# A minibinder against a cyanobacterial dephospho-CoA kinase

Our starting design is an 89-residue minibinder that lays a sheet, a loop and a helix against dephospho-CoA kinase from Cyanobacteriota. The structures are computed, and every change in binding you hear about is a prediction, with no measurement behind it.

Target: MKRIIGLTGGIATGKTTVANYLADAYNLPILDADIYAREAVAVNSLLLQQIVKRYGEKILLTDGSLNRQKLGEIIFNNQQERLWTDNLIHPYVGDRLSVAIKETSVETLVSVVPLLFEAGMTDLVTEIWVVSCSEQQQLERLMQRNQLTLEQAQARISSQMSLKEKIQKADIVLDNSSNVEELLQQVDIAIFR

Starting design: MSLLERLQALAEENFGDRIVVKQNPDDPNVFYAFEESGEALEIFVDGDEFTWKLWVPHAIDTEEPGDEAMATLGRFLDLIEEKGILRKR

A model of the two together, with the target as the first chain:
């Protein structure tokens, strides 16, 4: 049975630091769910064709790619269309991730899934690792990284499931509130559990 | 110029098609600003003041694209106040 680490966390908590360390120090394969999400709606994809069939060609930009702004307008305040879109895309991402997991020959691998809980993908992994830090640290990193005001950074954090709720559902919590050395020591302990 | 037209002009002048402003058809005091990634603001007006909420589509959104969208929408919010169109509550 493969050990499948689902790596997630909050915005700006340090998931990339953990993923890079697992790849570099332990030579673990890293699967990135965002690749499959982008693939799902890539130019001429089957799912994009289904989106066009439902909403018309206005849903495409001139280069044939998805007009995300127009899709947002359609699904905003329309739960039926939001659910239709979610139920189209999320199973594709899950299936692609499952195939990639099966095709990986090693006994331990990492799936980086920022929206692991929000997309209902927890059944695809055997362990849930949540990278955490303080809310103040998340805010400071977002404000510097994206030139946001405090209120804007707070809104961005609030757009996802709360970090506290993710921690409550995690098998392993990696605390990035101190320094990188202490974070990586926790990774070393967690990898041998 | 109506408030809607002022907000639309602000968006067009500073962001072109990257932000599209619409008004709630059932509530003249509620506006939406849709960003090219599909993220949006709901803008709630009360007199000359406003509040706002961020809306994020989960199906096609990733953490990194959302950060850029918020920076763009955040700049739009700042401009609303800088140009004296509305005051943040």
């Amino acid at each position: 049975m493969k050990r499948i680490i689902g790596l997630t966390g909050g915005i700006a908590t340090g998931k990339t630091t953990v993923a890079n360390y697992l790849a570099d120090a332990y030579n673990l394969p890293i699967l990135d769910a965002d690749i499959y999400a982008r693939e799902a709606v890539a130019v001429n994809s089957l799912l994009l064709q289904q989106i066009v069939k439902r909403y018309g060609e206005k849903i495409l930009l001139t280069d044939g790619s998805l007009n995300r702004q127009k899709l947002g307008e359609i699904i905003f305040n329309n739960q039926q269309e939001r659910l239709w879109t979610d139920n189209l895309i999320h199973p594709y991402v899950g299936d692609r991730l499952s195939v990639a997991i099966k095709e990986t020959s090693v006994e331990t691998l990492v799936s980086v899934v920022p929206l692991l809980f929000e997309a209902g993908m927890t059944d695809l992994v055997t362990e849930i690792w949540v990278v955490s830090c303080s809310e103040q640290q998340q805010l400071e990193r977002l404000m510097q990284r994206n030139q946001l005001t405090l209120e804007q950074a707070q809104a961005r954090i609030s757009s996802q499931m709360s970090l506290k709720e993710k921690i409550q559902k995690a098998d392993i919590v990696l605390d990035n509130s101190s320094n990188v050395e202490e974070l990586l020591q926790q990774v070393d302990i967690a990898i041998f559990r | 110029m109506s408030l809607l037209e002022r907000l639309q002009a602000l968006a067009e002048e500073n962001f072109g098609d990257r932000i599209v402003v619409k008004q709630n058809p059932d509530d003249p005091n509620v506006f939406y600003a849709f960003e090219e990634s599909g993220e949006a603001l709901e803008i709630f007006v009360d007199g000359d003041e406003f509040t706002w909420k961020l809306w994020v589509p989960h199906a096609i959104d990733t953490e990194e694209p959302g950060d850029e969208a918020m920076a763009t929408l955040g700049r739009f919010l700042d401009l609303i106040e800088e140009k004296g169109i509305l005051r943040k509550r």

The binder's sheet covers the target helix running through Q69, E73 and F76. The loop after strand 4 reaches target R68 and I89, while helix 2 brings acidic side chains to target K15, R145 and R156. Each round mutates the best design so far, which we call the reference.

## The sheet beside target Q69

Round 1 combines V20F in strand 1 with E42R in strand 3. V20 rests against target Q69, and E42 against target F76. Predicted affinity falls sharply. The variant cannot be placed on the target with confidence, so we have no new contacts to read. Crowding by the ring or the charge reversal could be responsible.

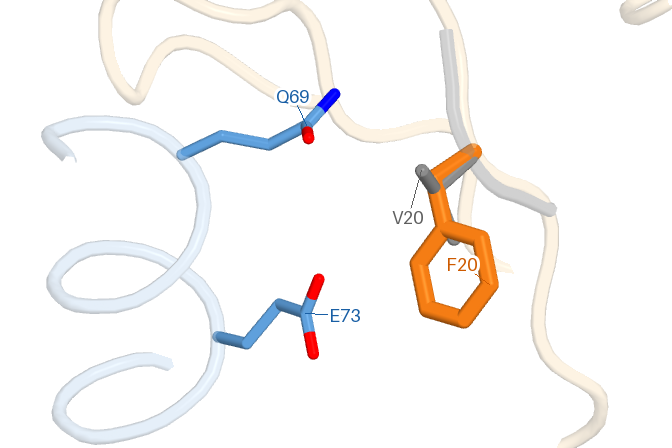
V20F overlaid on the earlier pose near Q69 and E73, with the old side chain gray, the new one orange and target residues blue. Throughout, dashed lines are the polar contacts of just the one model drawn; some don't hold up in repeat predictions, and the text doesn't count them.

Round 2 tries R18F, at a loop residue whose backbone hydrogen-bonds to target Q69. Predicted affinity hardly moves, and the reference stands. F18 makes the same bond, which suggests that the side chain matters little here.

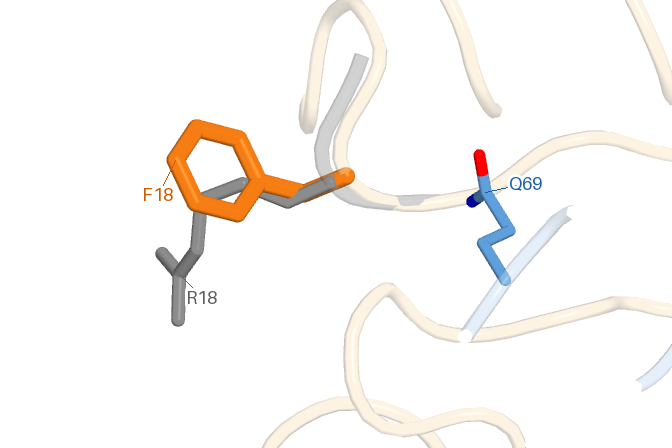
R18F beside target Q69.

Round 3 brings I19V and V20K in strand 1, and E39M in strand 3. I19 grazes target Q69, V20 packs against it, and E39 forms a salt bridge with target R156. Predicted affinity rises, and all three mutations enter the reference. V19 and K20 meet Q69 much as before, while M39 only brushes R156. That arginine now pairs with binder D61 and loses its bonds to binder E63 and D67; binder W52 also loses its hydrogen bond to target E151. Removing an acid may ease a crowding of negative charge, but we cannot credit any single mutation.

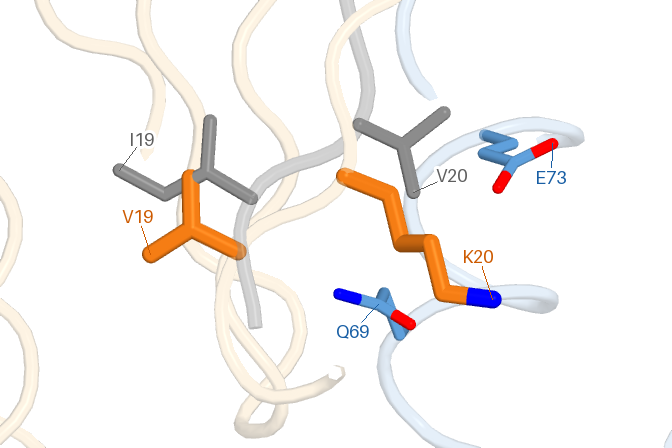
V20K and I19V with target Q69 and E73.

## Around target R156 and R68

In round 4, G66N adds a side chain in helix 2, where the glycine just reaches target R156. The result is a steep fall in predicted affinity. N66 finds no lasting contact with the target. Perhaps glycine lets the helix lie close to R156 in a way that larger residues disturb.

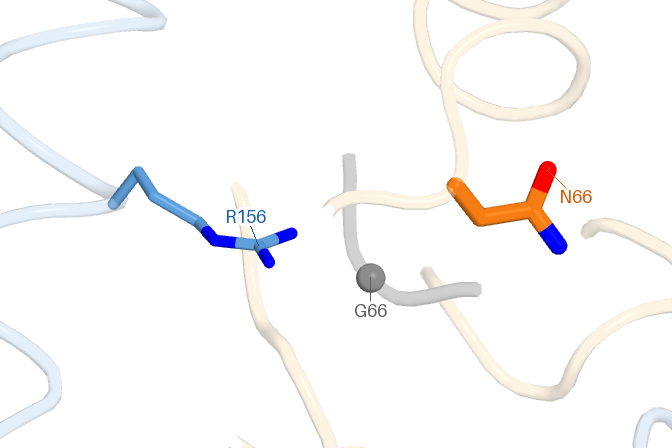
G66N near target R156.

Round 5 shortens a loop residue with I60V. The isoleucine packs against target R68. Predicted affinity falls a long way. Valine scarcely reaches R68, and neighboring binder A59 loses target T85. Isoleucine's extra carbon probably helps seat the loop against the nonpolar stem of the arginine.

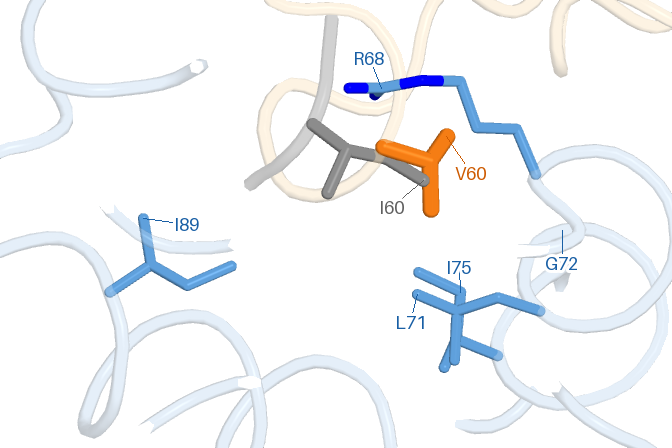
I60V among target R68, L71, G72, I75 and I89.

## The sheet's face and edges

Round 6 is F34M, in strand 2. F34 lies across target G72, E73 and F76, and its backbone bonds to target Q69. Predicted affinity holds steady, so we keep phenylalanine. Methionine preserves the bond and packs on Q69, G72 and E73, giving up F76. A flexible nonpolar chain can apparently stand in for the ring.

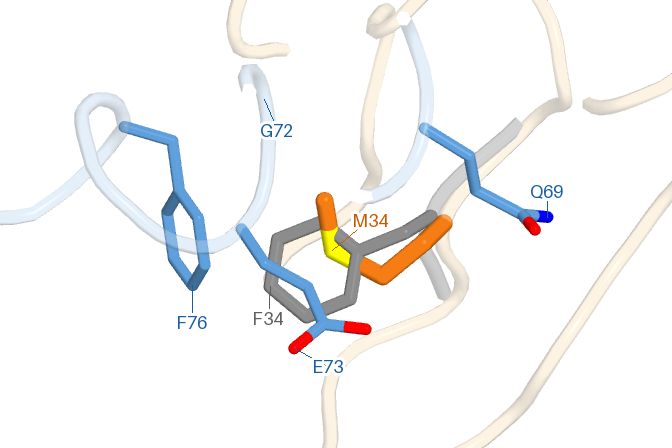
F34M against target Q69, G72, E73 and F76.

Round 7 changes the same F34 with F34I and adds W52S in strand 4, where the tryptophan covers target E151, Q152 and A155. Here predicted affinity falls heavily. I34 keeps the backbone bond and packs on target Q69, E73 and F76. S52 has no stable contact, and binder D78 loses its hydrogen bond to Q152. Losing the broad tryptophan ring is the likelier cause, though this pair cannot prove it.

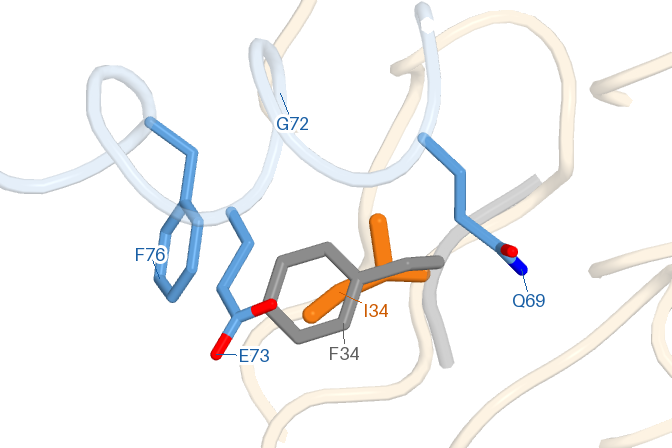
F34I with target Q69, G72, E73 and F76.

Round 8 makes S37F, at a loop serine that lightly touches target R68. Predicted affinity falls substantially. The ring gains no real packing, while the backbone hydrogen bond between binder E36 and target Q69 disappears, as does binder A59's contact with target T85. The added bulk may distort the loop.

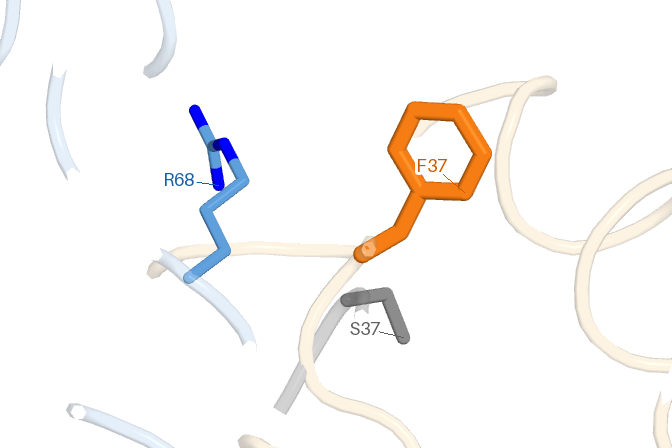
S37F beside target R68.

Round 9 combines E35D in strand 2, D78E in helix 2 and K88I in the tail. E35 skims target Q69, D78 hydrogen-bonds to target Q152, and K88 forms a salt bridge with target E151. We see a large fall in predicted affinity, and the binder shifts. D35 still skims Q69, but E78 now packs on target M143 and I88 on Q152. Binder W52 leaves E151 and Q152, and binder L54 leaves target A155. The lost polar links may have held this edge in register, although their effects cannot be separated.

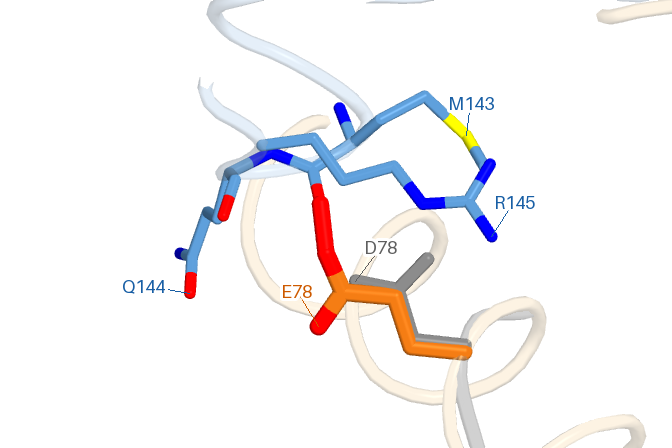
D78E near target M143, Q144 and R145, with the old binder overlaid on the new pose.

## Helix 2 and its neighbors

Round 10 introduces P65E, early in helix 2, where the proline has no steady partner on the target. Predicted affinity rises, and E65 joins the reference. The glutamate forms a salt bridge with target R38. Binder T62 also packs on R38, and binder D67 regains its bridge to target R156. An acid placed within reach of an arginine plausibly explains the gain.

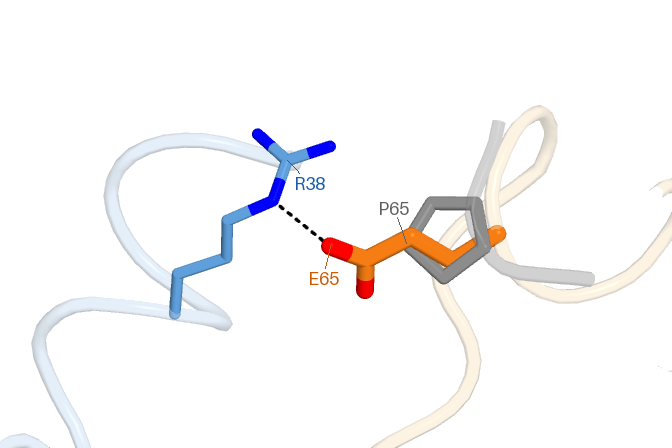
P65E beside target R38.

Round 11 pairs two loop mutations, D61I and R87K. D61 bridges to target R156, while R87 makes no consistent target contact. Up goes predicted affinity, and both are carried forward. K87 stays clear of the target, and I61 merely brushes target R38 and R68. Binder T62 loses R38, but binder H58 gains target S159, and binder E63 packs on target I11 and hydrogen-bonds to target Q160. The loop may settle better without D61, though neither mutation is tested alone.

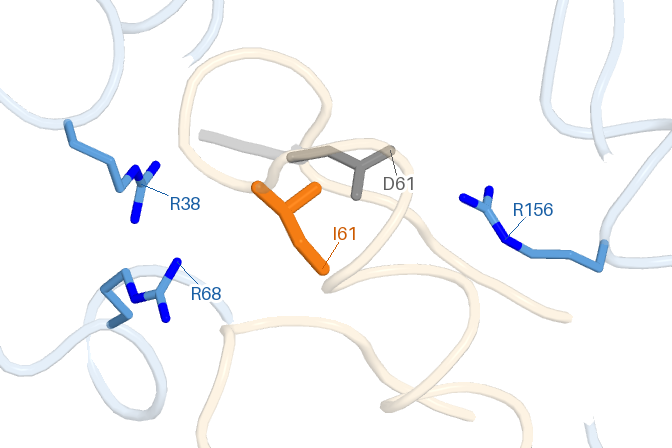
D61I with target R38, R68 and R156.

Round 12 trims strand 3 with A40G, where the alanine only grazes target F76. Predicted affinity is essentially unchanged, and alanine stays. Glycine loses that touch. Elsewhere, gains such as binder E42 on F76 may offset losses such as binder I60 on target R68.

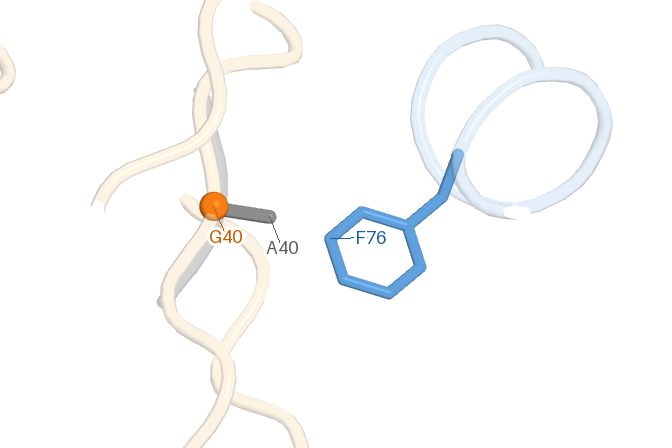
A40G near target F76.

Round 13 tests E65F. In the current reference, E65 forms salt bridges with target R38 and R68. Predicted affinity falls markedly. The ring packs on R38 but cannot pair with either charge. Binder I60 also loses its packing on R68, and binder G66 its backbone bond to target R156. Together with round 10, this suggests that negative charge is what suits this position.

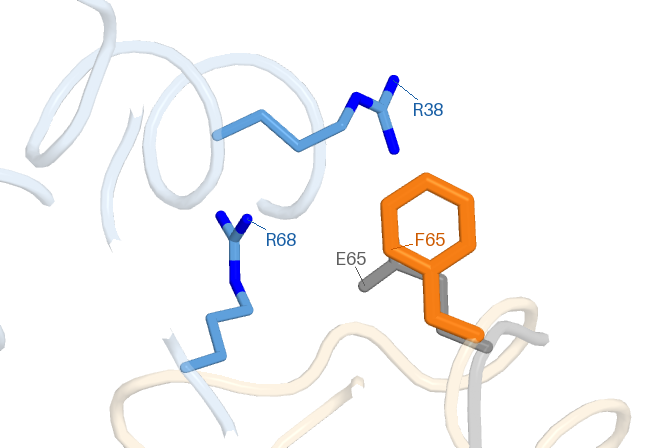
E65F with target R38 and R68.

## Across the sheet and loop

Round 14 combines F34I with T62N. Binder F34 still covers target G72, E73 and F76, and T62, in the loop, leans on target D34. Predicted affinity stays level, leaving the reference in place. I34 packs as it did in round 7, and N62 keeps the contact with D34. Isoleucine therefore seems tolerable, which strengthens our suspicion of W52S in that round.

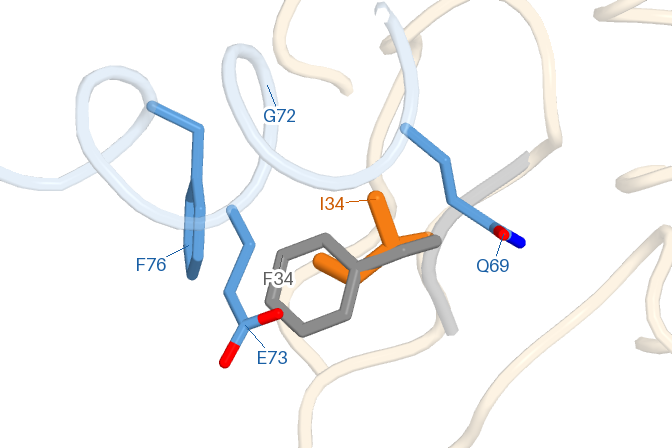
F34I against target Q69, G72, E73 and F76.

Round 15 makes M39D in strand 3, L54D in strand 4 and G66Q in helix 2. M39 now packs on target R156, L54 packs on target A155, and G66 bonds to R156 through its backbone. Predicted affinity falls, and the variant is set aside. Neither aspartate holds a target contact. Q66 packs on R156 and hydrogen-bonds to it and to target S159, but binder I60 loses its packing on target R68. The new bonds may fail to repay the lost nonpolar contacts; glutamine's own effect remains unknown.

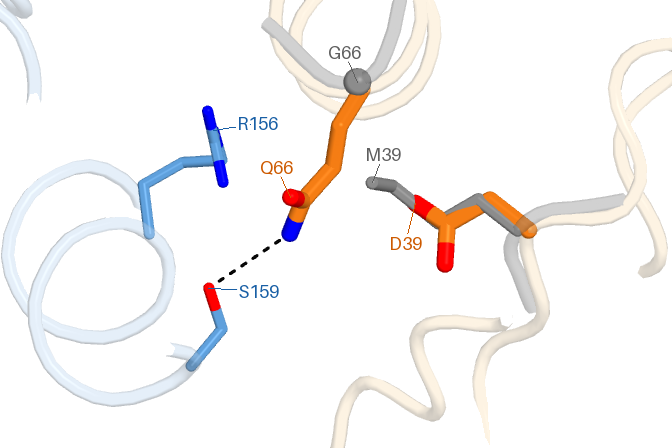
G66Q and M39D near target R156 and S159.

## What this target wants

The best design comes from round 11 and carries I19V, V20K, E39M, D61I, P65E and R87K. Its predicted affinity is far above the start's, and its interface is modelled with confidence.

Final design: MSLLERLQALAEENFGDRVKVKQNPDDPNVFYAFEESGMALEIFVDGDEFTWKLWVPHAIITEEEGDEAMATLGRFLDLIEEKGILKKR

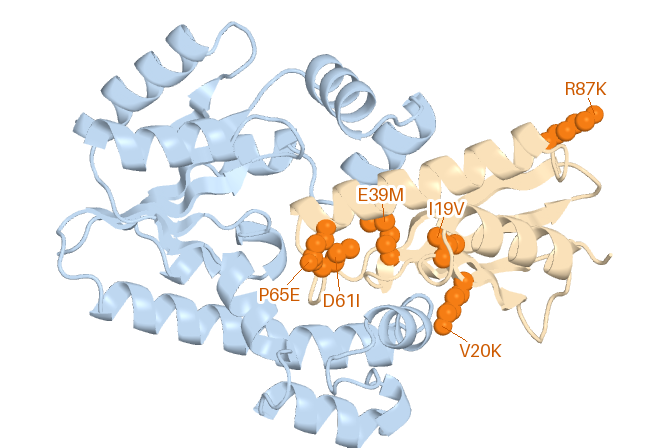
The final complex, with the target pale blue, the binder pale orange and the side chains that differ from the start as orange spheres.

The predictions favor acids that reach the target's basic residues: binder E65 at R38 and R68, supported by E63 at K15 and D67 at R145 and R156, a pair we never vary. Acids do not suit every spot, since the improved designs shed them at binder positions 39 and 61.

They also favor nonpolar side chains of sufficient size: binder I60 against target R68, and probably W52 and L54 around target A155. Binder position 34 seems to accept phenylalanine, methionine or isoleucine, while backbone hydrogen bonds hold target Q69.

On the binder, keep G66, and probably D78 and K88 as well. Avoid shortening I60, putting a bulky ring at position 37, or trading the charge at position 65 for an aromatic side chain.